The target is a ribonuclease H-like protein from the Atlantic herring, Clupea harengus, and the sequence used here may be one domain of it.

Target sequence: MLDNAEIFVGTEPIPDGRAVFVDGSSFMRDGERLTGWAAVGDGKVLRAGKLYKGGAQVAELVAVTNALQLALHSNVPVNIFTDSAYAYHSTHTWGPVWKSRNFTTAAGAPIAHKAEIITLSETLTHLTPSKCSVIKITGHSEQTKDALAQESKQLTVTWRFFLRTSHFERQN

Starting minibinder, 67 residues: MSLRFERLGDNVFEVTVDDDRRGVVTLEPVELEGQPLLRIRYEETESYIPADASEEEVADVLRQLLR

Predicted structure:
Amino acid sequence: MLDNAEIFVGTEPIPDGRAVFVDGSSFMRDGERLTGWAAVGDGKVLRAGKLYKGGAQVAELVAVTNALQLALHSNVPVNIFTDSAYAYHSTHTWGPVWKSRNFTTAAGAPIAHKAEIITLSETLTHLTPSKCSVIKITGHSEQTKDALAQESKQLTVTWRFFLRTSHFERQN
Amino acid sequence: MSLRFERLGDNVFEVTVDDDRRGVVTLEPVELEGQPLLRIRYEETESYIPADASEEEVADVLRQLLR
């Protein structure tokens, strides 16, 4: 139980909220790690990126953080869907505890991904549960009848493919 | 954080953060599956946002890349 923990974002979907789906992935290709993340909604990419370092967990943290930043600038409530237990619990459970311990483990060592967790934690302080929720989805929830959820989920797969191919999309 | 830009080319800018020159950023129009995007690159890191993103959103991304 977290004593005196502030709650910045909810865990359940806000009615009529804008849906944003986030994904992070990391692949090895020719001895090089390719890591990227995306936030998609309304059938399009809202924000995405490629990372120089870090694995899938870092990518998931960055994705959620960027989706939170999108929520900060939104004039409607935002529902952020992640399939990452790591990102979900970093947001709702472990983040507040780590912040109270100056981002150290129970044994006193620095937490993993400290810089990314600090950025996530700082971003959260600007939000309220009426404006934003971060929601955990599973494999079964990916088969929901919600057409918007399916469309946005398919775009995260497209982004994963783009990251893997490193194809240019530049048109002069 | 105070951002200042000097255009070096069509899509290429030198960026100064709080009077500290941080090097080169590119802001390049690109397209993914019919969606126009803006690719923002700094060193080996890249971000993509909608091509019609606000100046505030572009600044948010730049601040992340330049940290």

The site centers on a target strand running from K44 to K50, followed by Y52 in a loop. Target helices flank it, one offering the polar N66, Q69 and H73, another the hydrophobic V157, F161 and F162. The binder pairs its fifth strand with the target strand and rests its helix against the polar flank. All structures and binding effects described here are computed, and none has been measured. Each mutant is built on the current lead, initially the starting design, and compared with it.

## Mutant 1

What does T45->N + Y48->I do in the binder's fifth strand?

The predicted effect is positive, and this becomes the current lead. Binder T45 only grazes the target, whereas N45 hydrogen-bonds to the backbone of target Y52. Binder I48 keeps the backbone pairing with target A48 but trades the tyrosine's packing against target W159 and F162 for V45 and F161. The pose also shifts, and neither substitution can be credited alone.

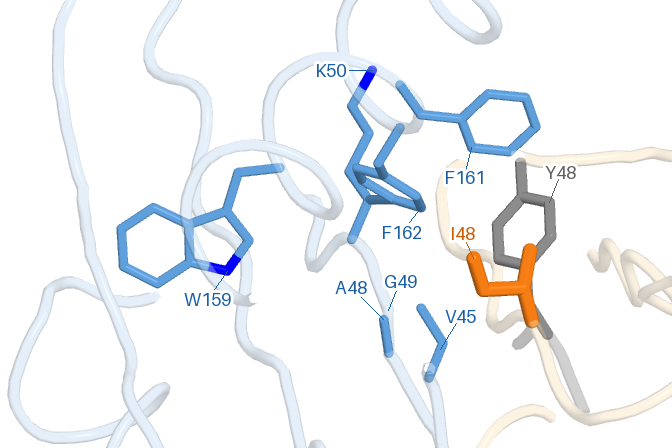
Binder Y48->I beside target V45, A48, W159, F161 and F162, with the old side chain gray, the new one orange and target residues blue. These views use one predicted model apiece and draw its polar contacts as dashes; the description keeps to bonds found in a majority of the models.

## Mutant 2

Does a charge reversal in a binder loop, E33->R, matter?

Computed binding stays about level, so the current lead stands. Although the pose shifts, both side chains lie against target V157, a nonpolar neighbor that probably cares little about their charge.

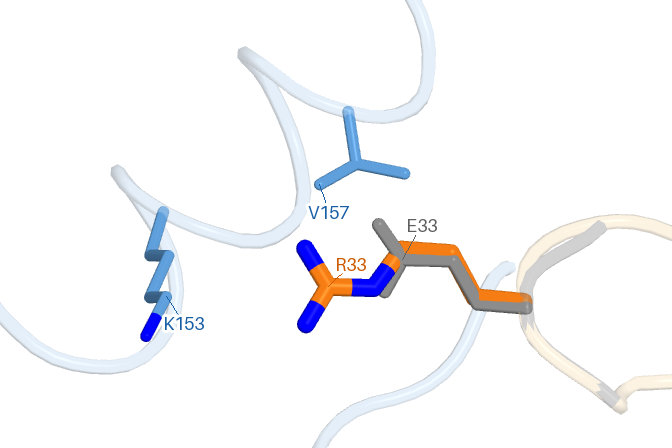
Binder E33->R near target K153 and V157.

## Mutant 3

How does L32->M + I48->F + Q64->H fare, spanning two strands and the helix?

It is predicted to diminish binding and is dropped. Binder M32 adds target V45, V157 and T158 to the leucine's contact with F161, while binder F48 loses V45. Binder H64 hydrogen-bonds to target Q69 but no longer to N66. Those losses may outweigh the added packing.

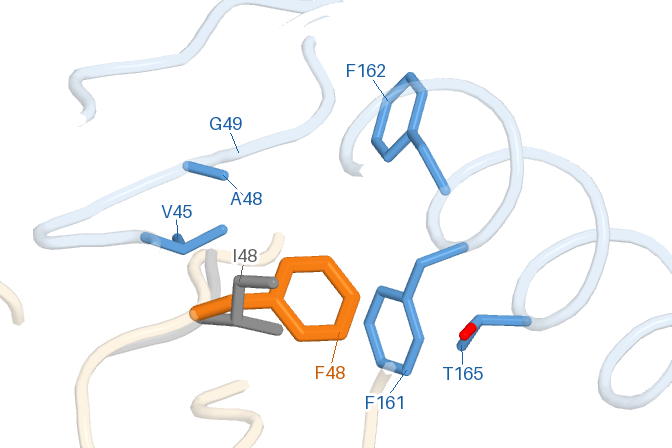
Binder I48->F among target V45, A48, F161 and F162.

## Mutant 4

What follows from E46->D + P50->E along the pairing strand?

The predicted effect is roughly neutral, and neither is kept. Binder D46 retains the backbone hydrogen bond to target K50 but stops packing against it. Binder E50 touches target L46, as the proline does, and adds a salt bridge to target K44. Surface salt bridges often yield little, because water already solvates both charges well.

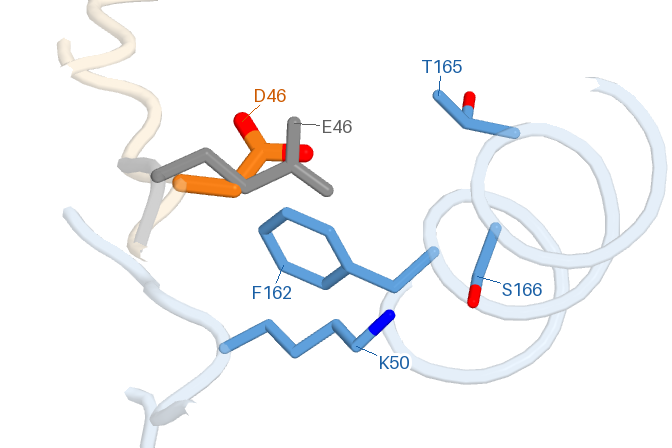
Binder E46->D with target K50, F162 and S166.

## Mutant 5

What happens with I49->D, in the same strand?

Computed binding goes down sharply, and the mutant is discarded. Binder I49 lies against target R47, but with aspartate no reliable bound arrangement emerges. An acid near an arginine might look attractive, yet this position probably needs a nonpolar side chain, for the interface or for the binder's own fold.

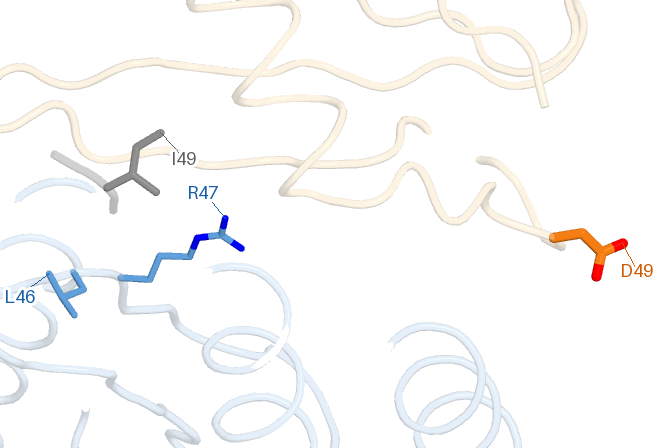
Binder I49->D overlaid on the current lead's pose, near target L46 and R47.

## Mutant 6

What is the effect of L37->N + I49->L + E57->R?

The predicted effect is strongly negative, so the current lead remains. In that lead, binder strand residues L37 and I49 rest on target V45 and R47 respectively, and binder helix residue E57 brushes target R47, L70 and H73. The mutant cannot be placed with confidence, leaving no new contacts to show which substitution is responsible.

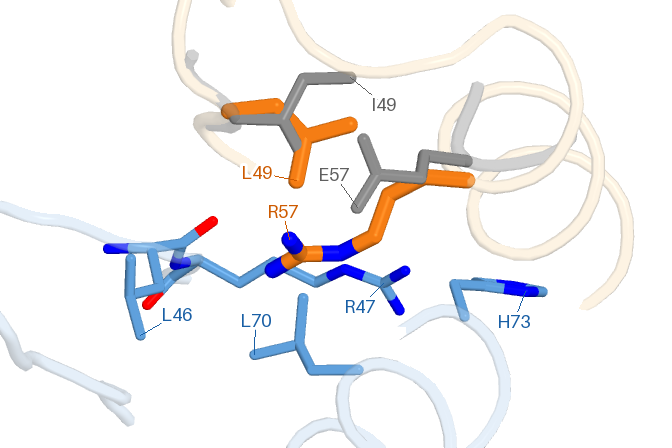
Binder E57->R and I49->L overlaid on the current lead's pose, with target L46, R47, L70 and H73.

## Mutant 7

What does E57->R do by itself?

It is predicted to diminish binding greatly and is rejected, again without a dependable pose. A likely cause is a long, positive side chain arriving beside target R47. This substitution could account for the previous result, though that does not clear the other two.

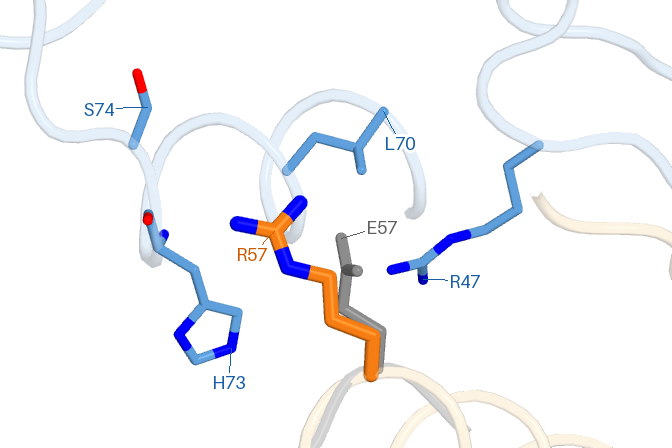
Binder E57->R beside target R47, L70 and H73.

## Mutant 8

How does Q35->M play out in the binder's fourth strand?

Computed binding goes down, and glutamine stays. Binder Q35 lies against target K44 and V45 and hydrogen-bonds to the V45 backbone. Methionine keeps only the K44 contact. It is similar in size but lacks the amide, which suggests that the hydrogen bond matters.

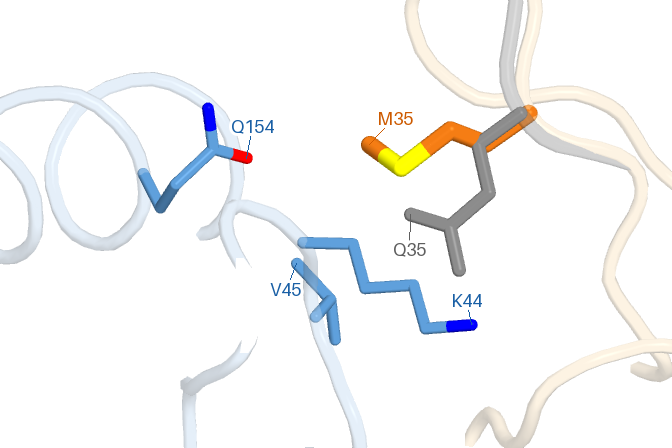
Binder Q35->M next to target K44 and V45.

## Mutant 9

What comes of an aromatic ring in the binder's helix, Q64->Y?

The predicted effect is negative, so it is not adopted. Binder Q64 hydrogen-bonds to target N66 and Q69, while tyrosine leans on target V62 instead. Salt bridges also vanish, from binder R39 and R41 to target E169 and from binder D60 to target R47. The ring may disturb the fit beyond its own neighborhood.

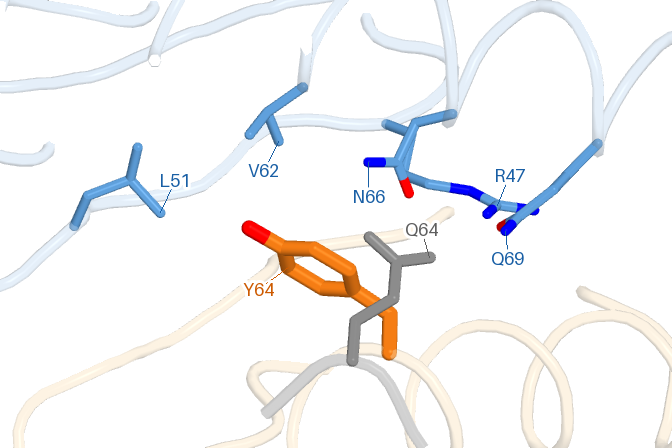
Binder Q64->Y with target R47, V62, N66 and Q69.

## Mutant 10

Does shortening an acid by one carbon, E57->D, make a difference?

It is predicted to boost binding and gives the new current lead. Where binder E57 only skims target R47, D57 forms a salt bridge with it, and binder D60 now packs against that arginine too. The shorter side chain seems to put its polar end in a better place.

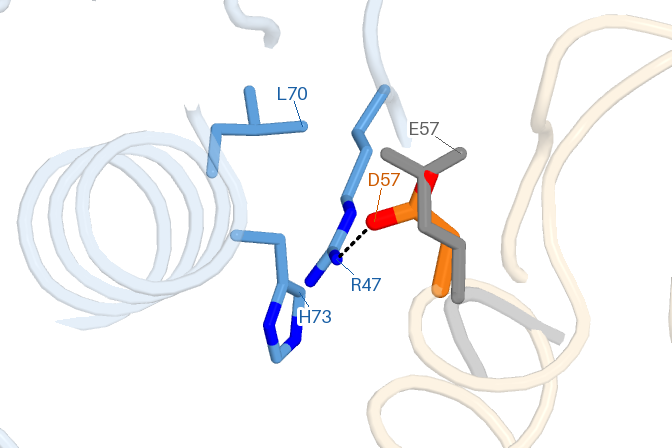
Binder E57->D near target R47, L70 and H73.

## Mutant 11

What about N45->A + I49->R + R67->Y, in the pairing strand and at the chain's end?

Computed binding goes down steeply, and all are discarded. No trustworthy pose is found. Alanine cannot make binder N45's side-chain hydrogen bond to target Y52, and binder R67 has only a faint contact with target T119 to lose. Arginine at binder position 49 is a plausible culprit, bringing like charge near target R47, but it is not tested alone.

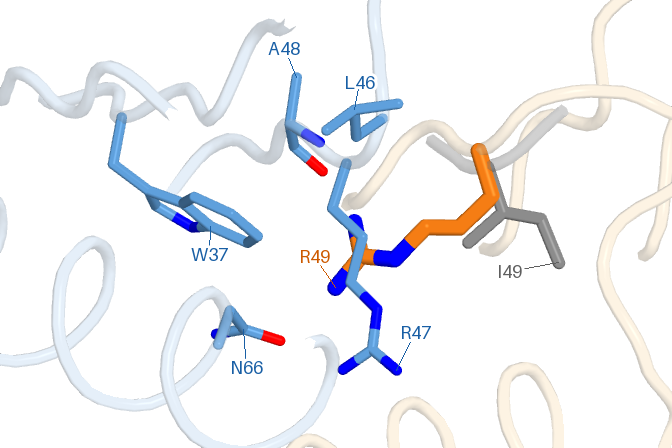
Binder I49->R overlaid on the current lead's pose, among target W37, L46, R47 and N66.

## Mutant 12

What results from removing two acids with E46->T + E56->L?

Binding is predicted to stay much the same, and the current lead holds. Binder T46 loses packing against target K50 but preserves the backbone hydrogen bond. In the helix, binder L56 touches target H73 just as glutamate does. Neither charge appears essential.

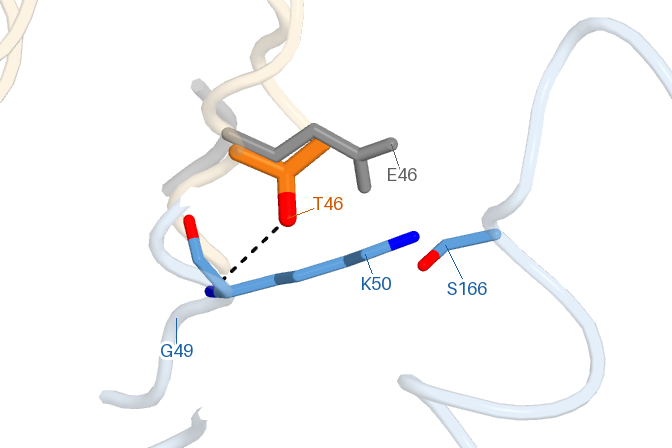
Binder E46->T beside target G49, K50 and S166.

## Mutant 13

How does L32->M behave alone in the third strand?

Computed binding hardly moves, so leucine stays. Binder L32 packs against target F161, whereas methionine merely grazes target V45 and T158. That packing seems dispensable here, hinting that the other substitutions cause the decline in mutant 3, although the lead has changed since.

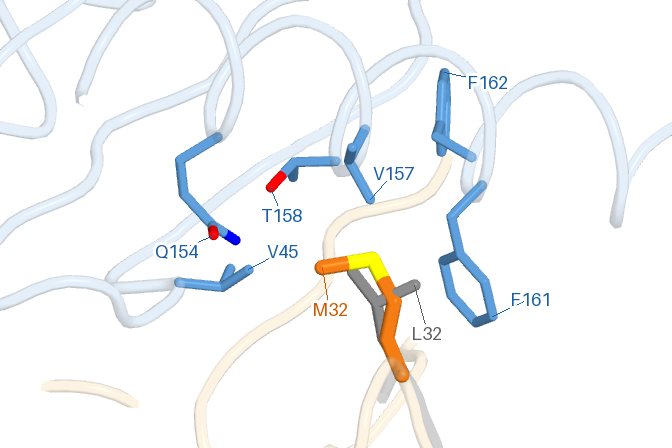
Binder L32->M among target V45, V157, T158 and F161.

## Mutant 14

Where does N45->S + S47->M + Q64->T take the design?

The predicted effect is negative, and the set is dropped. Binder S45 loses the hydrogen bond to the target Y52 backbone, and binder T64 loses those to target N66 and Q69, probably for lack of reach. Binder M47 packs against target W37, which serine scarcely meets, but this apparently does not compensate.

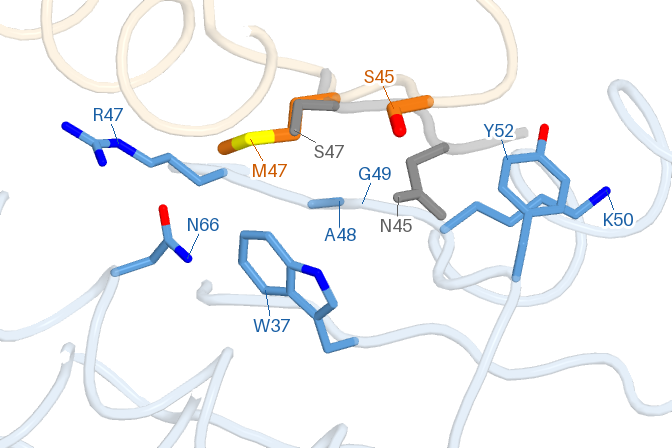
Binder S47->M and N45->S with target W37, A48, G49 and Y52.

## Mutant 15

What does the helix pair D57->Y + V61->Q do?

It is predicted to diminish binding severely and is not kept. Tyrosine removes the charge that lets binder D57 bridge to target R47, while glutamine replaces the small, nonpolar binder V61 at the edge of that arginine. Crowding is possible, but without a credible pose the contacts cannot settle it.

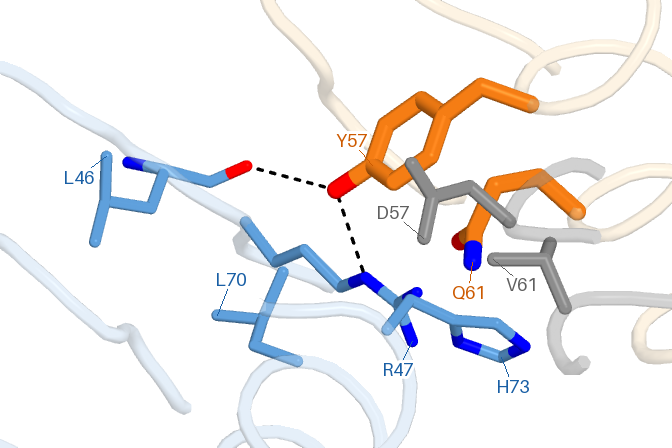
Binder D57->Y and V61->Q around target R47, L70 and H73.

## Mutant 16

How do two beta-branched residues, L32->I + E44->V, affect things?

The predicted effect is about nil, leaving the current lead in place. Binder I32 keeps target F161 and adds V157, and binder loop residue V44 rests on target Y52 as glutamate does. Both positions seem to accept more than one way of covering their partners.

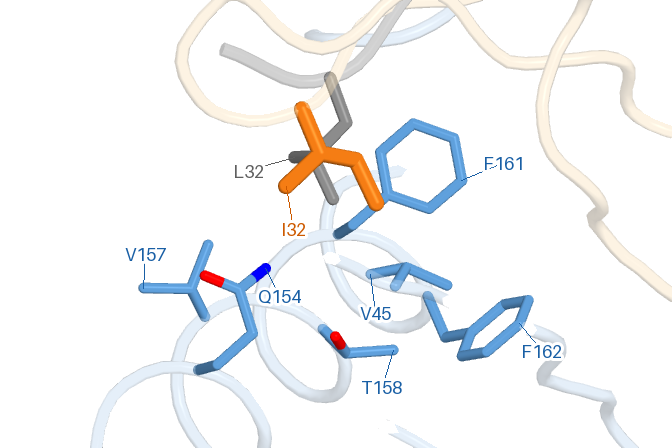
Binder L32->I beside target V157, T158 and F161.

## Mutant 17

What is the outcome of I49->V + D57->Q?

Computed binding is essentially unchanged, and neither is carried forward. Binder V49 remains nonpolar and, like isoleucine, only lightly touches target L46 and R47. Binder Q57 gives up the salt bridge to target R47. The contacts do not explain why this costs so little, but the bridge appears not to be required.

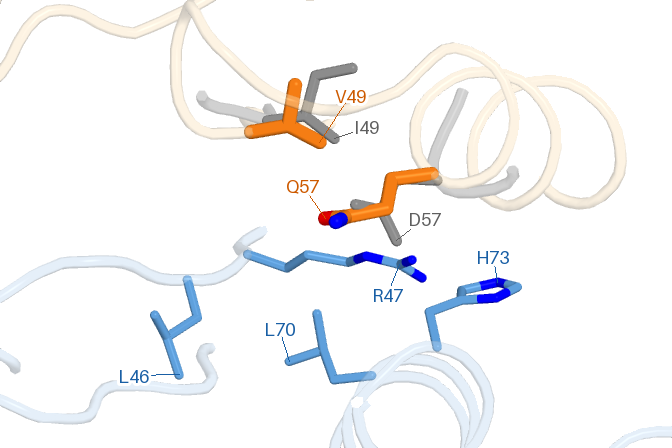
Binder D57->Q and I49->V near target L46, R47, L70 and H73.

## Mutant 18

What happens when E33->R + E44->R + D57->S replaces three acids?

Computed binding goes up, making this the current lead. Binder R33 packs against target V157, where E33 has no stable contact. Binder R44 keeps the packing against target Y52 and adds a hydrogen bond to it. Binder S57 holds target R47 by a hydrogen bond in place of the salt bridge. E33->R alone is neutral on an earlier lead, but the gain here cannot be assigned to one substitution.

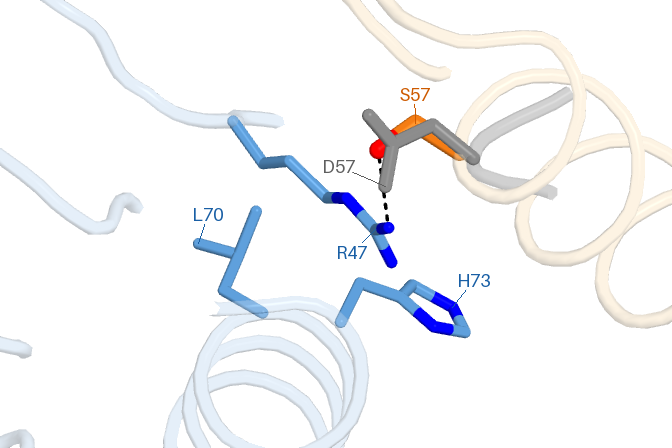
Binder D57->S with target R47, L70 and H73.

## Mutant 19

What does I48->Y + P50->L do, restoring the strand's original tyrosine?

Binding is predicted to remain about the same, so the current lead stays. Binder Y48 keeps target A48 and F162 and adds F168, while binder L50 adds target K44 to the L46 contact. The extra contacts bring no clear gain, and the preserved backbone pairing may matter more than the choice between isoleucine and tyrosine.

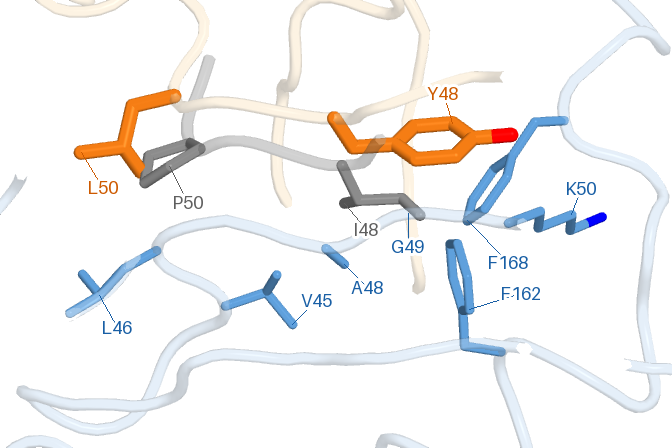
Binder I48->Y and P50->L among target L46, A48, F162 and F168.

## The resulting design

The best design overall is mutant 18, carrying E33->R + E44->R + T45->N + Y48->I + E57->S relative to the start. Its predicted binding is far better than the starting design's, and its interface is modelled with confidence.

Final sequence: MSLRFERLGDNVFEVTVDDDRRGVVTLEPVELRGQPLLRIRYERNESIIPADASEESVADVLRQLLR

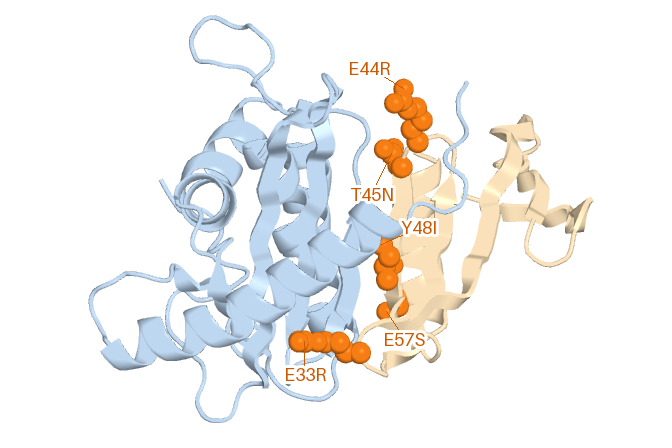
The whole final complex, with the target pale blue, the binder pale orange and side chains that differ from the start as orange spheres.

The predictions favor a binder strand whose positions 46 and 48 pair, backbone to backbone, with target K50 and A48, with isoleucine or tyrosine at 48 covering the nearby hydrophobic patch. Around it they favor amides that reach hydrogen-bond partners: binder Q35 to the target V45 backbone, binder Q64 to target N66 and, on evidence from combined substitutions only, binder N45 to the target Y52 backbone.

Near target R47, they favor a nonpolar residue such as isoleucine or valine at binder position 49 and a compact polar one such as aspartate or serine at 57, with binder D60 supplying a salt bridge. Binder positions 32, 33, 44, 50 and 56 appear more forgiving. The things to avoid in the binder are charge at 49, arginine at 57, added bulk at 57 and 61 together, and trading the amides' hydrogen bonds for nonpolar packing.